User: The target is an SF0329 family protein from Macrococcus.

Target sequence: MRWTKRKQLIEDFIYDPLKNRISINRIVYRKSHDEEARMTITFDKQEIFTADNIQFALKSFELEKQGVGKEYQPFNCDDKKIDLFEKTIRDAAEAEGKYAVYHLEDFFDYFLLSVEEALQHSHVLIRAFAMLDKRLGKRRFSTLDISNEHKLVQQFYEIRKQSWESNA

Starting minibinder: MYPKEKLMFALEFIYVYRPFLGGQYRRASPKEKEAVDEIIKKALKNPDKAEEIVEKELEKLSPSLRLVFEDKVRRVVEL

This is the structural model for those sequences.
């Protein structure tokens, strides 16, 4: 399936009052050999989410220099150590708002998920986008406890909450 | 020519985050993916010869995959 169709299918789930205010964008770097791109979600043309493989690499190096994940090194070709290291770095980077595009594959299939699957998904962007999903009604939304959730989820929750508090 | 420390760092990064190689790697056959992985492992196990290993072994890859691999190594080294 092509990107433009995936984009349309995902955006079709956006809560109707927000639909013209939220956009999922793919921005291709010029002269990339591999179609290197940046992925964004904008609200009123302001980026509320950005994934960039190069910026993620920069953050990963910074975190490694600070000692994040060093307990798993040297790797010695041990895939378990590599997976634990990757997860540790990824969690730390995402806590600082740095995301890799190659971690978003499940989000590009968001339209295959029920709203309950999205709300309970392991992927942070999927849970965050579920806050904007029109299948999530006001009653179910009011029962959500996001106080311990990832900051990205909290940000998207606040956007949805404010959409009901304004007279559009 | 890259400083040994920067090359080793870039190779380790790509080995941990193989999807960073992008669509050319993702769409590669299992045999081609294995060839890429073995080049990286061989270089990581032989730091003093890593650049020589990479230069020689990349000739075994398809031209498009070689170009992407070289481009991604350069991008990480230059960070």
């Amino acid at each position: 399936m092509r990107w433009t169709k995936r984009k349309q299918l995902i955006e079709d789930f956006i809560y109707d009052p927000l639909k013209n205010r939220i956009s999922i964008n793919r921005i291709v770097y010029r002269k990339s050999h591999d179609e290197e791109a940046r992925m964004t979600i904008t609200f009123d043309k302001q980026e509320i989410f950005t994934a960039d493989n190069i910026q993620f690499a920069l953050k990963s190096f910074e975190l490694e220099k600070q000692g994040v994940g060093k307990e798993y090194q040297p790797f010695n070709c041990d895939d378990k150590k590599i997976d634990l290291f990757e997860k540790t770095i990824r969690d730390a980077a995402e806590a600082e708002g740095k995301y890799a595009v190659y971690h978003l594959e499940d989000f590009f299939d968001y339209f295959l998920l029920s709203v309950e699957e999205a709300l309970q998904h392991s992927h942070v962007l999927i849970r965050a986008f579920a806050m904007l999903d029109k299948r999530l009604g006001k009653r179910r939304f009011s029962t959500l406890d996001i106080s311990n959730e990832h900051k990205l989820v909290q940000q998207f929750y606040e956007i949805r909450k404010q959409s009901w508090e304004s007279n559009a | 020519m890259y400083p040994k420390e920067k090359l080793m760092f870039a190779l380790e990064f790509i080995y941990v985050y193989r999807p960073f190689l992008g669509g050319q790697y993702r769409r590669a056959s299992p045999k081609e993916k294995e060839a890429v992985d073995e080049i990286i492992k061989k270089a990581l196990k032989n730091p003093d010869k890593a650049e020589e290993i990479v230069e020689k072994e990349l000739e075994k890859l398809s031209p498009s995959l070689r170009l992407v691999f070289e481009d991604k190594v350069r991008r990480v080294v230059e960070l």

Model: Every structure and change in binding discussed here is a computed prediction, unconfirmed by measurement.

User: Binder L21 grazes target D34, D71 rests against target H33, and V76 has no steady contact. What do L21K, D71H and V76M do to predicted binding?

Model: They weaken it, so the starting design remains the incumbent. The variant cannot be placed reliably on the target, leaving the cause unclear.

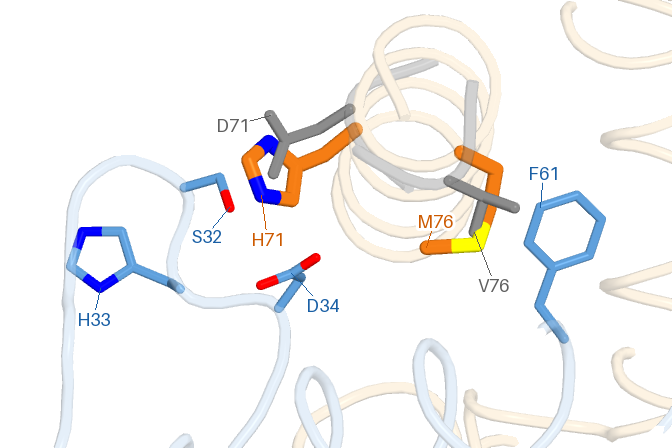
D71H and V76M near target H33, D34 and F61, with old side chains gray, new ones orange and target residues blue. Dashes in these pictures mark polar contacts in a single prediction; the discussion ignores those that don't recur across predictions.

User: Binder F9 lies against target F61 and E64, and Y17 against target E86 and Y102. What's the predicted outcome of F9M, Y17M and V76Y?

Model: A reduction in binding, with no dependable pose. Trading two interface rings for flexible methionines may loosen the fit, though V76Y could also contribute.

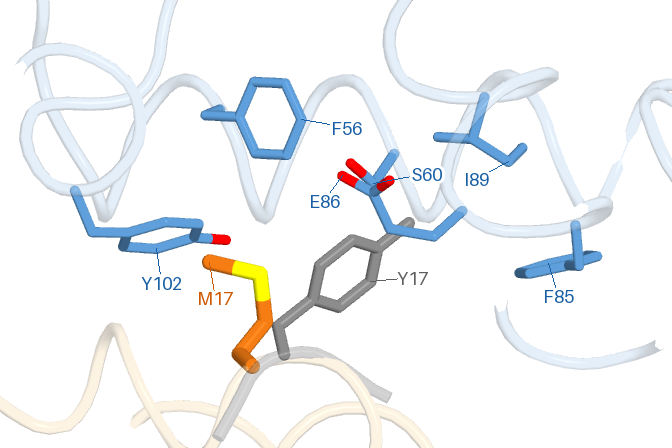
Y17M, overlaid on the earlier pose, near target F56, E86 and Y102.

User: Binder L67 only brushes target H33, and R74 has no steady contact. Predict the consequence of L67G and R74K for target engagement.

Model: Probably much stronger engagement, making this the incumbent. Neither new residue adds a contact, but binder D71 now hydrogen-bonds to target H33, and binder R26 forms a salt bridge with target E105. Removing the leucine may let its helix settle differently, but the edits' effects cannot be separated.

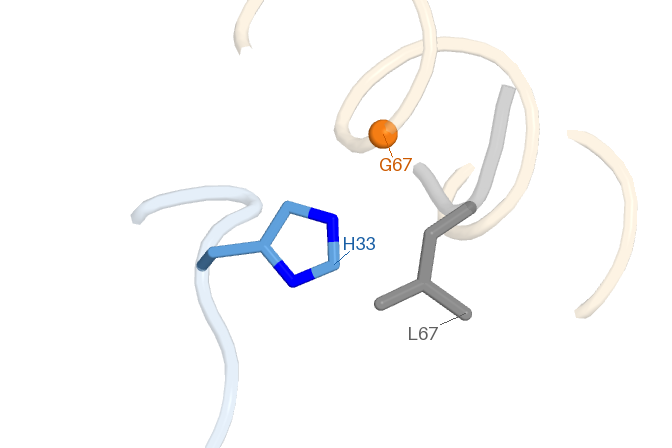
L67G beside target H33.

User: Binder E12 touches target F75 near the like-charged E64, and binder L79 meets target L58 and F61. How should the variant with E12K and L79F rank in predicted binding?

Model: Far below the incumbent, with no credible placement. Reversing the charge near E64 looks sensible, but any benefit is not apparent in this pair.

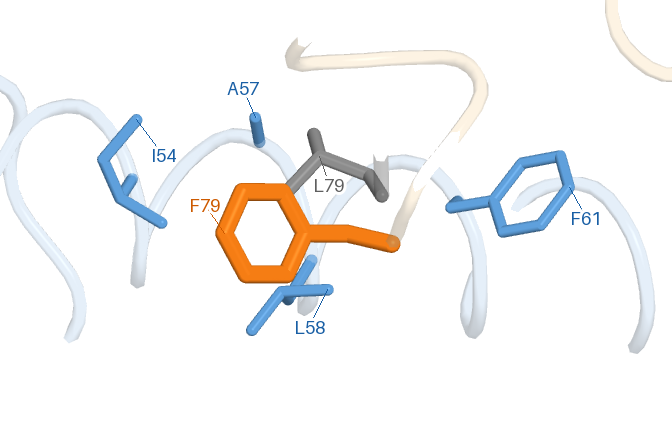
L79F near target I54, A57, L58 and F61.

User: Binder V16 nestles among target F75, I82 and F85, while G67 skims target H33 and D71 hydrogen-bonds to it. Do V16T, G67N and D71N reduce predicted binding?

Model: Yes, sharply, and the pose becomes uncertain. Threonine puts a hydroxyl into a hydrophobic cluster, a plausible cost, although the other edits may share the blame.

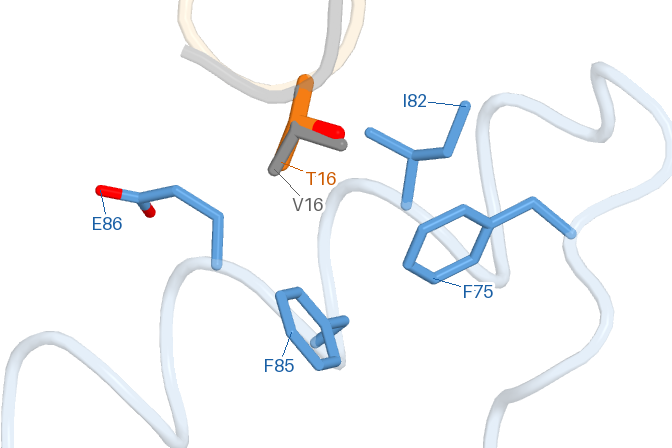
V16T, overlaid on the earlier pose, among target F75, I82 and F85.

User: Binder Y17 now lies against target F56 and E86. Is the predicted effect of Y17Q on affinity positive, negative or null?

Model: Negative, so it is dropped. Q17 hydrogen-bonds to target Y102, but the ring's contacts go, as does the salt bridge from binder R18 to target D79. One new hydrogen bond apparently cannot repay those losses.

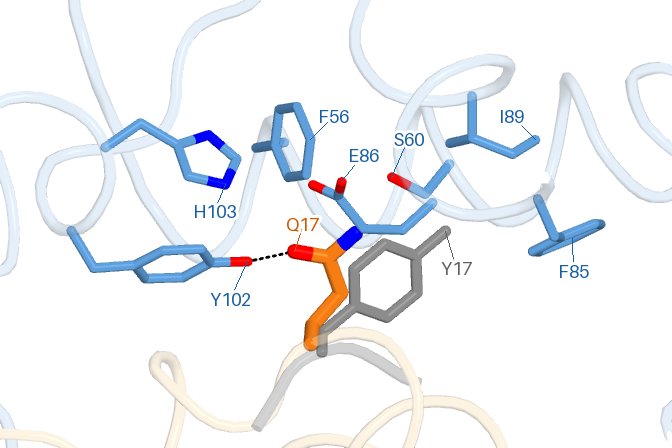
Y17Q near target F56, E86 and Y102.

User: Binder G67 sits by target H33, and K72 forms salt bridges with target D34 and E36. What do G67L and K72R do to predicted binding?

Model: They weaken it greatly, and no reliable pose emerges. Restoring leucine may undo the earlier gain, or arginine may fit poorly despite keeping the charge.

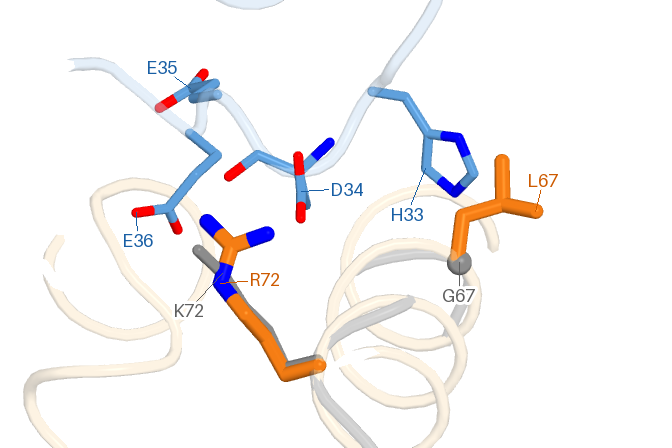
K72R and G67L, overlaid on the earlier pose, near target H33, D34 and E36.

User: Binder P19, in a loop, rests on target Y102. What's the predicted outcome of P19N?

Model: A large reduction in binding, without a trustworthy pose. Proline stiffens a loop and offers a nonpolar face to an aromatic ring, and asparagine probably sacrifices both benefits.

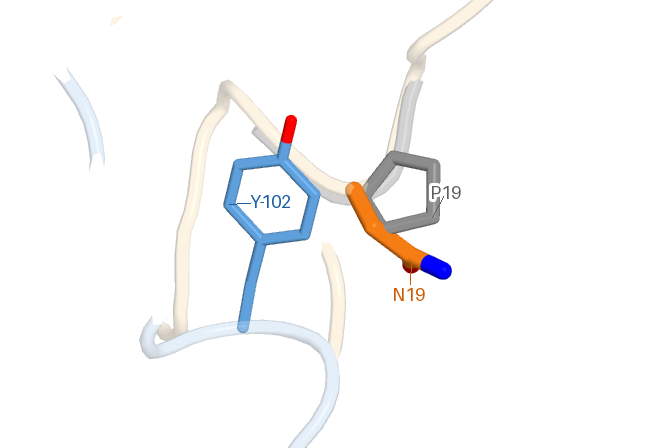
P19N beside target Y102.

User: Binder K72 pairs with target D34 and E36, while R75 reaches target S32, D34, E36 and I54. Predict the consequence of K72A and R75K for engagement.

Model: Probably weaker engagement, so the incumbent stays. A72 has no lasting contact, and K75 keeps only the salt bridge to D34. Thinning the network around this acidic loop is the likely cost.

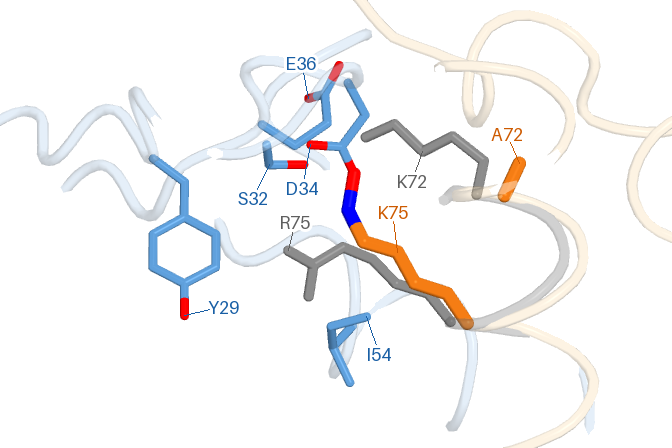
R75K and K72A near target S32, D34, E36 and I54.

User: Binder F9 touches target F61, and Y17 touches target F56 and E86. Where should the variant with F9H and Y17R rank in predicted binding?

Model: Above the incumbent, which it replaces. The pose shifts, with H9 still against F61 and R17 forming a hydrogen bond to target S60 and a salt bridge with target E64. Binder E12 also no longer sits close to E64. Better charge pairing may explain the gain, though neither edit is tested alone.

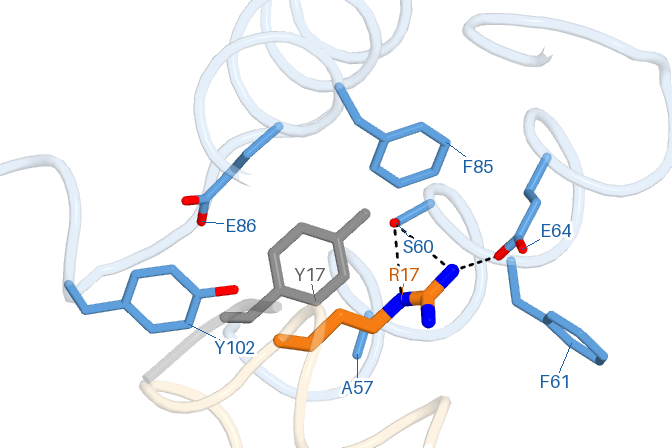
Y17R near target S60, F61 and E64.

User: Binder F13 leans on target F61, R18 pairs with target D79, and R75 now just brushes target I54. Do F13L, R18H and R75W reduce predicted binding?

Model: Yes, severely, leaving the placement unresolved. Losing an aromatic contact, giving up a salt bridge and adding a bulky tryptophan are all possible causes.

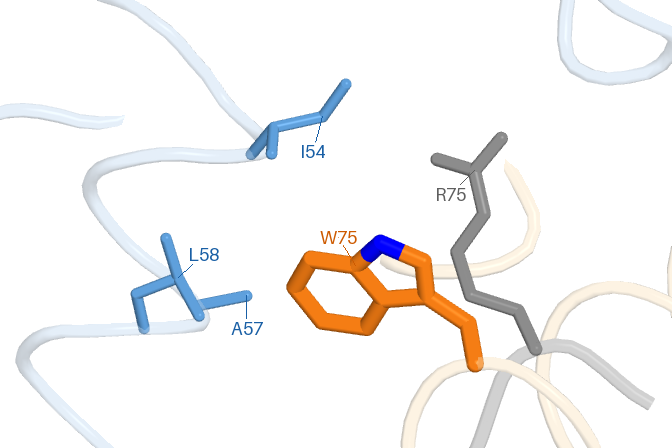
R75W near target I54, A57 and L58.

User: Take F13V alone, at that same contact with target F61. Is its predicted effect on affinity positive, negative or null?

Model: Strongly negative, with no convincing pose. Valine is hydrophobic but short, so the position seems to need phenylalanine's reach or flat ring.

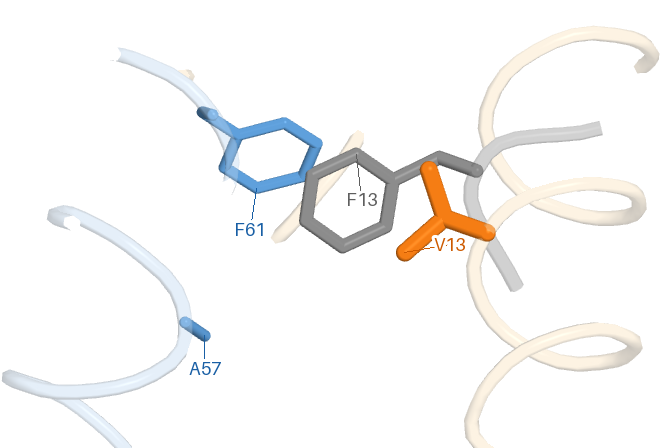
F13V beside target A57 and F61.

User: Binder R17 engages target S60 and E64, and F20 touches target A57. What do R17Q and F20L do to predicted binding?

Model: They weaken it greatly, and the model cannot settle on a pose. Neutral glutamine cannot keep the salt bridge to E64, a likely cost, though F20L is not ruled out.

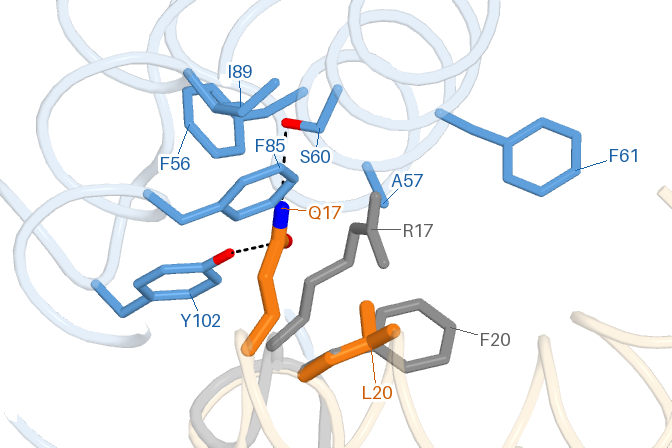
R17Q and F20L near target A57, S60 and F61.

User: Binder F13 meets target F61, F20 meets target A57, and G23 makes a backbone hydrogen bond with target D34. What's the predicted outcome of F13L, F20Y and G23A?

Model: A large reduction in binding, again without a reliable pose. This fits a need for the ring at binder position 13, although the added hydroxyl or methyl could also interfere.

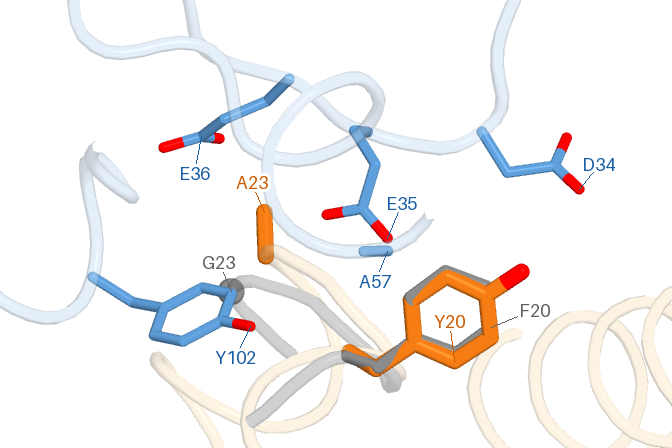
F20Y and G23A near target D34, A57 and Y102.

User: Binder F20 touches target A57, P30 has no steady contact, and R75 grazes target I54. Predict the consequence of F20L, P30K and R75M for engagement.

Model: Probably stronger engagement, and this becomes the incumbent. L20 fits against target N53 and A57, M75 lies against I54, and K30 makes no lasting contact. Moderately sized nonpolar side chains seem to suit this helix, though the credit is shared. It also points to R17Q as the trouble in the earlier pair with F20L.

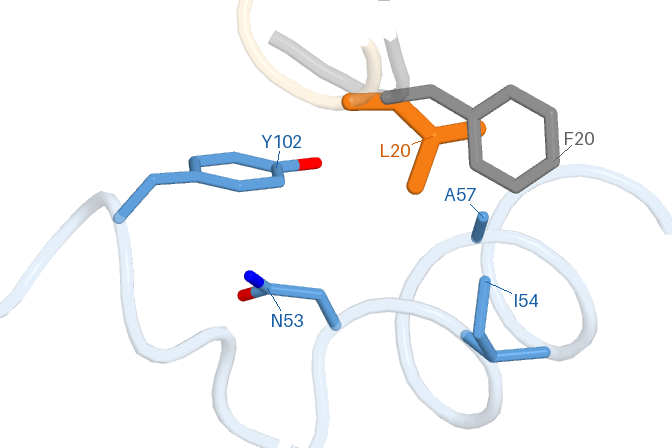
F20L near target N53, I54 and A57.

User: Binder V16 contacts target F75, I82 and F85, K41 touches target C77, and V68 touches target H33. How should the variant with V16A, K41R and V68M rank in predicted binding?

Model: Far below the incumbent. A16 loses I82, R41 keeps C77, and M68 only skims H33. Binder Y15 also loses its hydrogen bond to target D79, and M75 leaves target I54. Alanine probably underfills the hydrophobic cluster, though it is not tested alone.

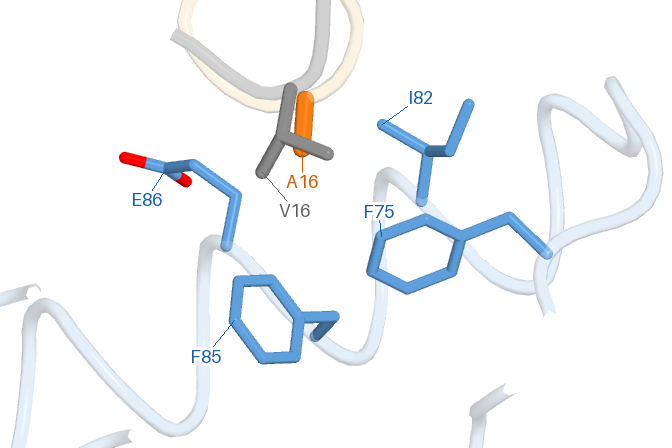
V16A among target F75, I82 and F85.

User: Binder Y15 rests against target C77 and I82 and hydrogen-bonds to target D79, while L44 touches C77. Do Y15F and L44R reduce predicted binding?

Model: No, it holds about level, and the incumbent stays. F15 keeps the ring contacts without the hydrogen bond, and R44 hydrogen-bonds to target N76. The hydroxyl may be dispensable, or new polar contacts may offset its loss.

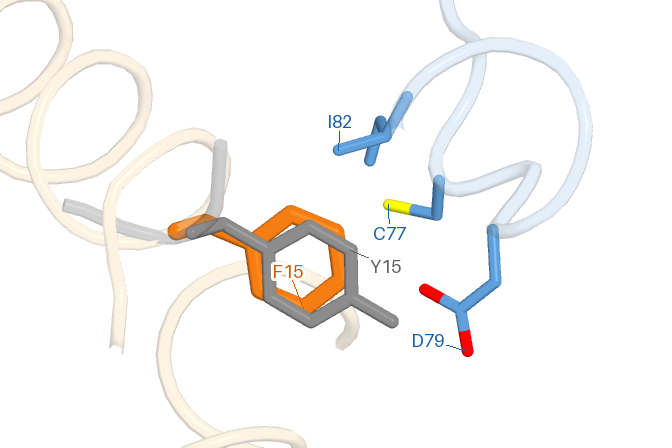
Y15F beside target C77, D79 and I82.

User: Binder L79 touches target L58. Is the predicted effect of L79F alone on affinity positive, negative or null?

Model: Positive, so it joins the incumbent. F79 keeps the L58 contact and may cover more hydrophobic surface, though no new partner appears and binder D71 loses its hydrogen bond to target H33. This suggests E12K spoiled the earlier pair, although the surrounding design has since changed.

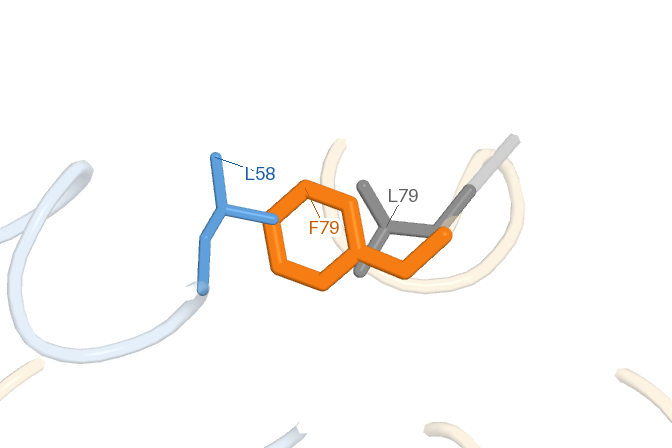
L79F beside target L58.

User: Which design is best overall, and what does this target want?

Model: The best carries F9H, Y17R, F20L, P30K, L67G, R74K, R75M and L79F. It has a confidently modelled interface and is predicted to bind far better than the start.

Final sequence: MYPKEKLMHALEFIYVRRPLLGGQYRRASKKEKEAVDEIIKKALKNPDKAEEIVEKELEKLSPSLRGVFEDKVKMVVEF

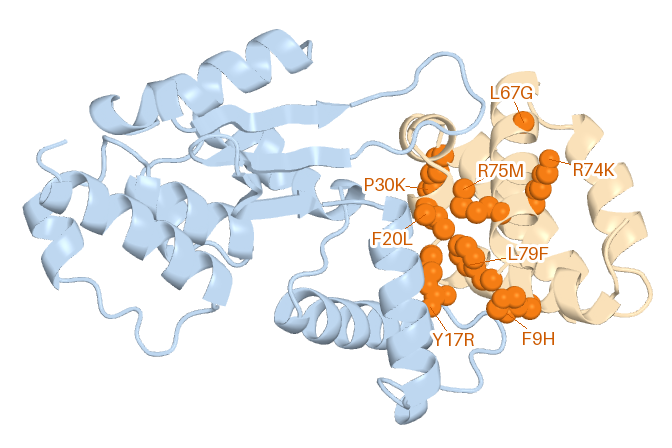
The whole final complex, with the target pale blue, the binder pale orange and side chains that differ from the start as orange spheres.

The predictions favor a largely nonpolar face along the target helix bearing I54, A57, L58 and F61, supplied by binder F13, L20, M75 and F79, with H9 alongside. They also favor valine at binder position 16 for target F75, I82 and F85, an aromatic ring at 15 for target C77 and I82, and proline at 19 for target Y102. Binder R17 and R18 provide positive partners for target E64 and D79, and glycine is favored at 67, although its role is unclear.

The clearest edits to avoid are F13V, P19N and glutamine at binder position 17. On weaker evidence from combined edits, the predictions also disfavor a smaller or polar residue at 16 and lysine at 12.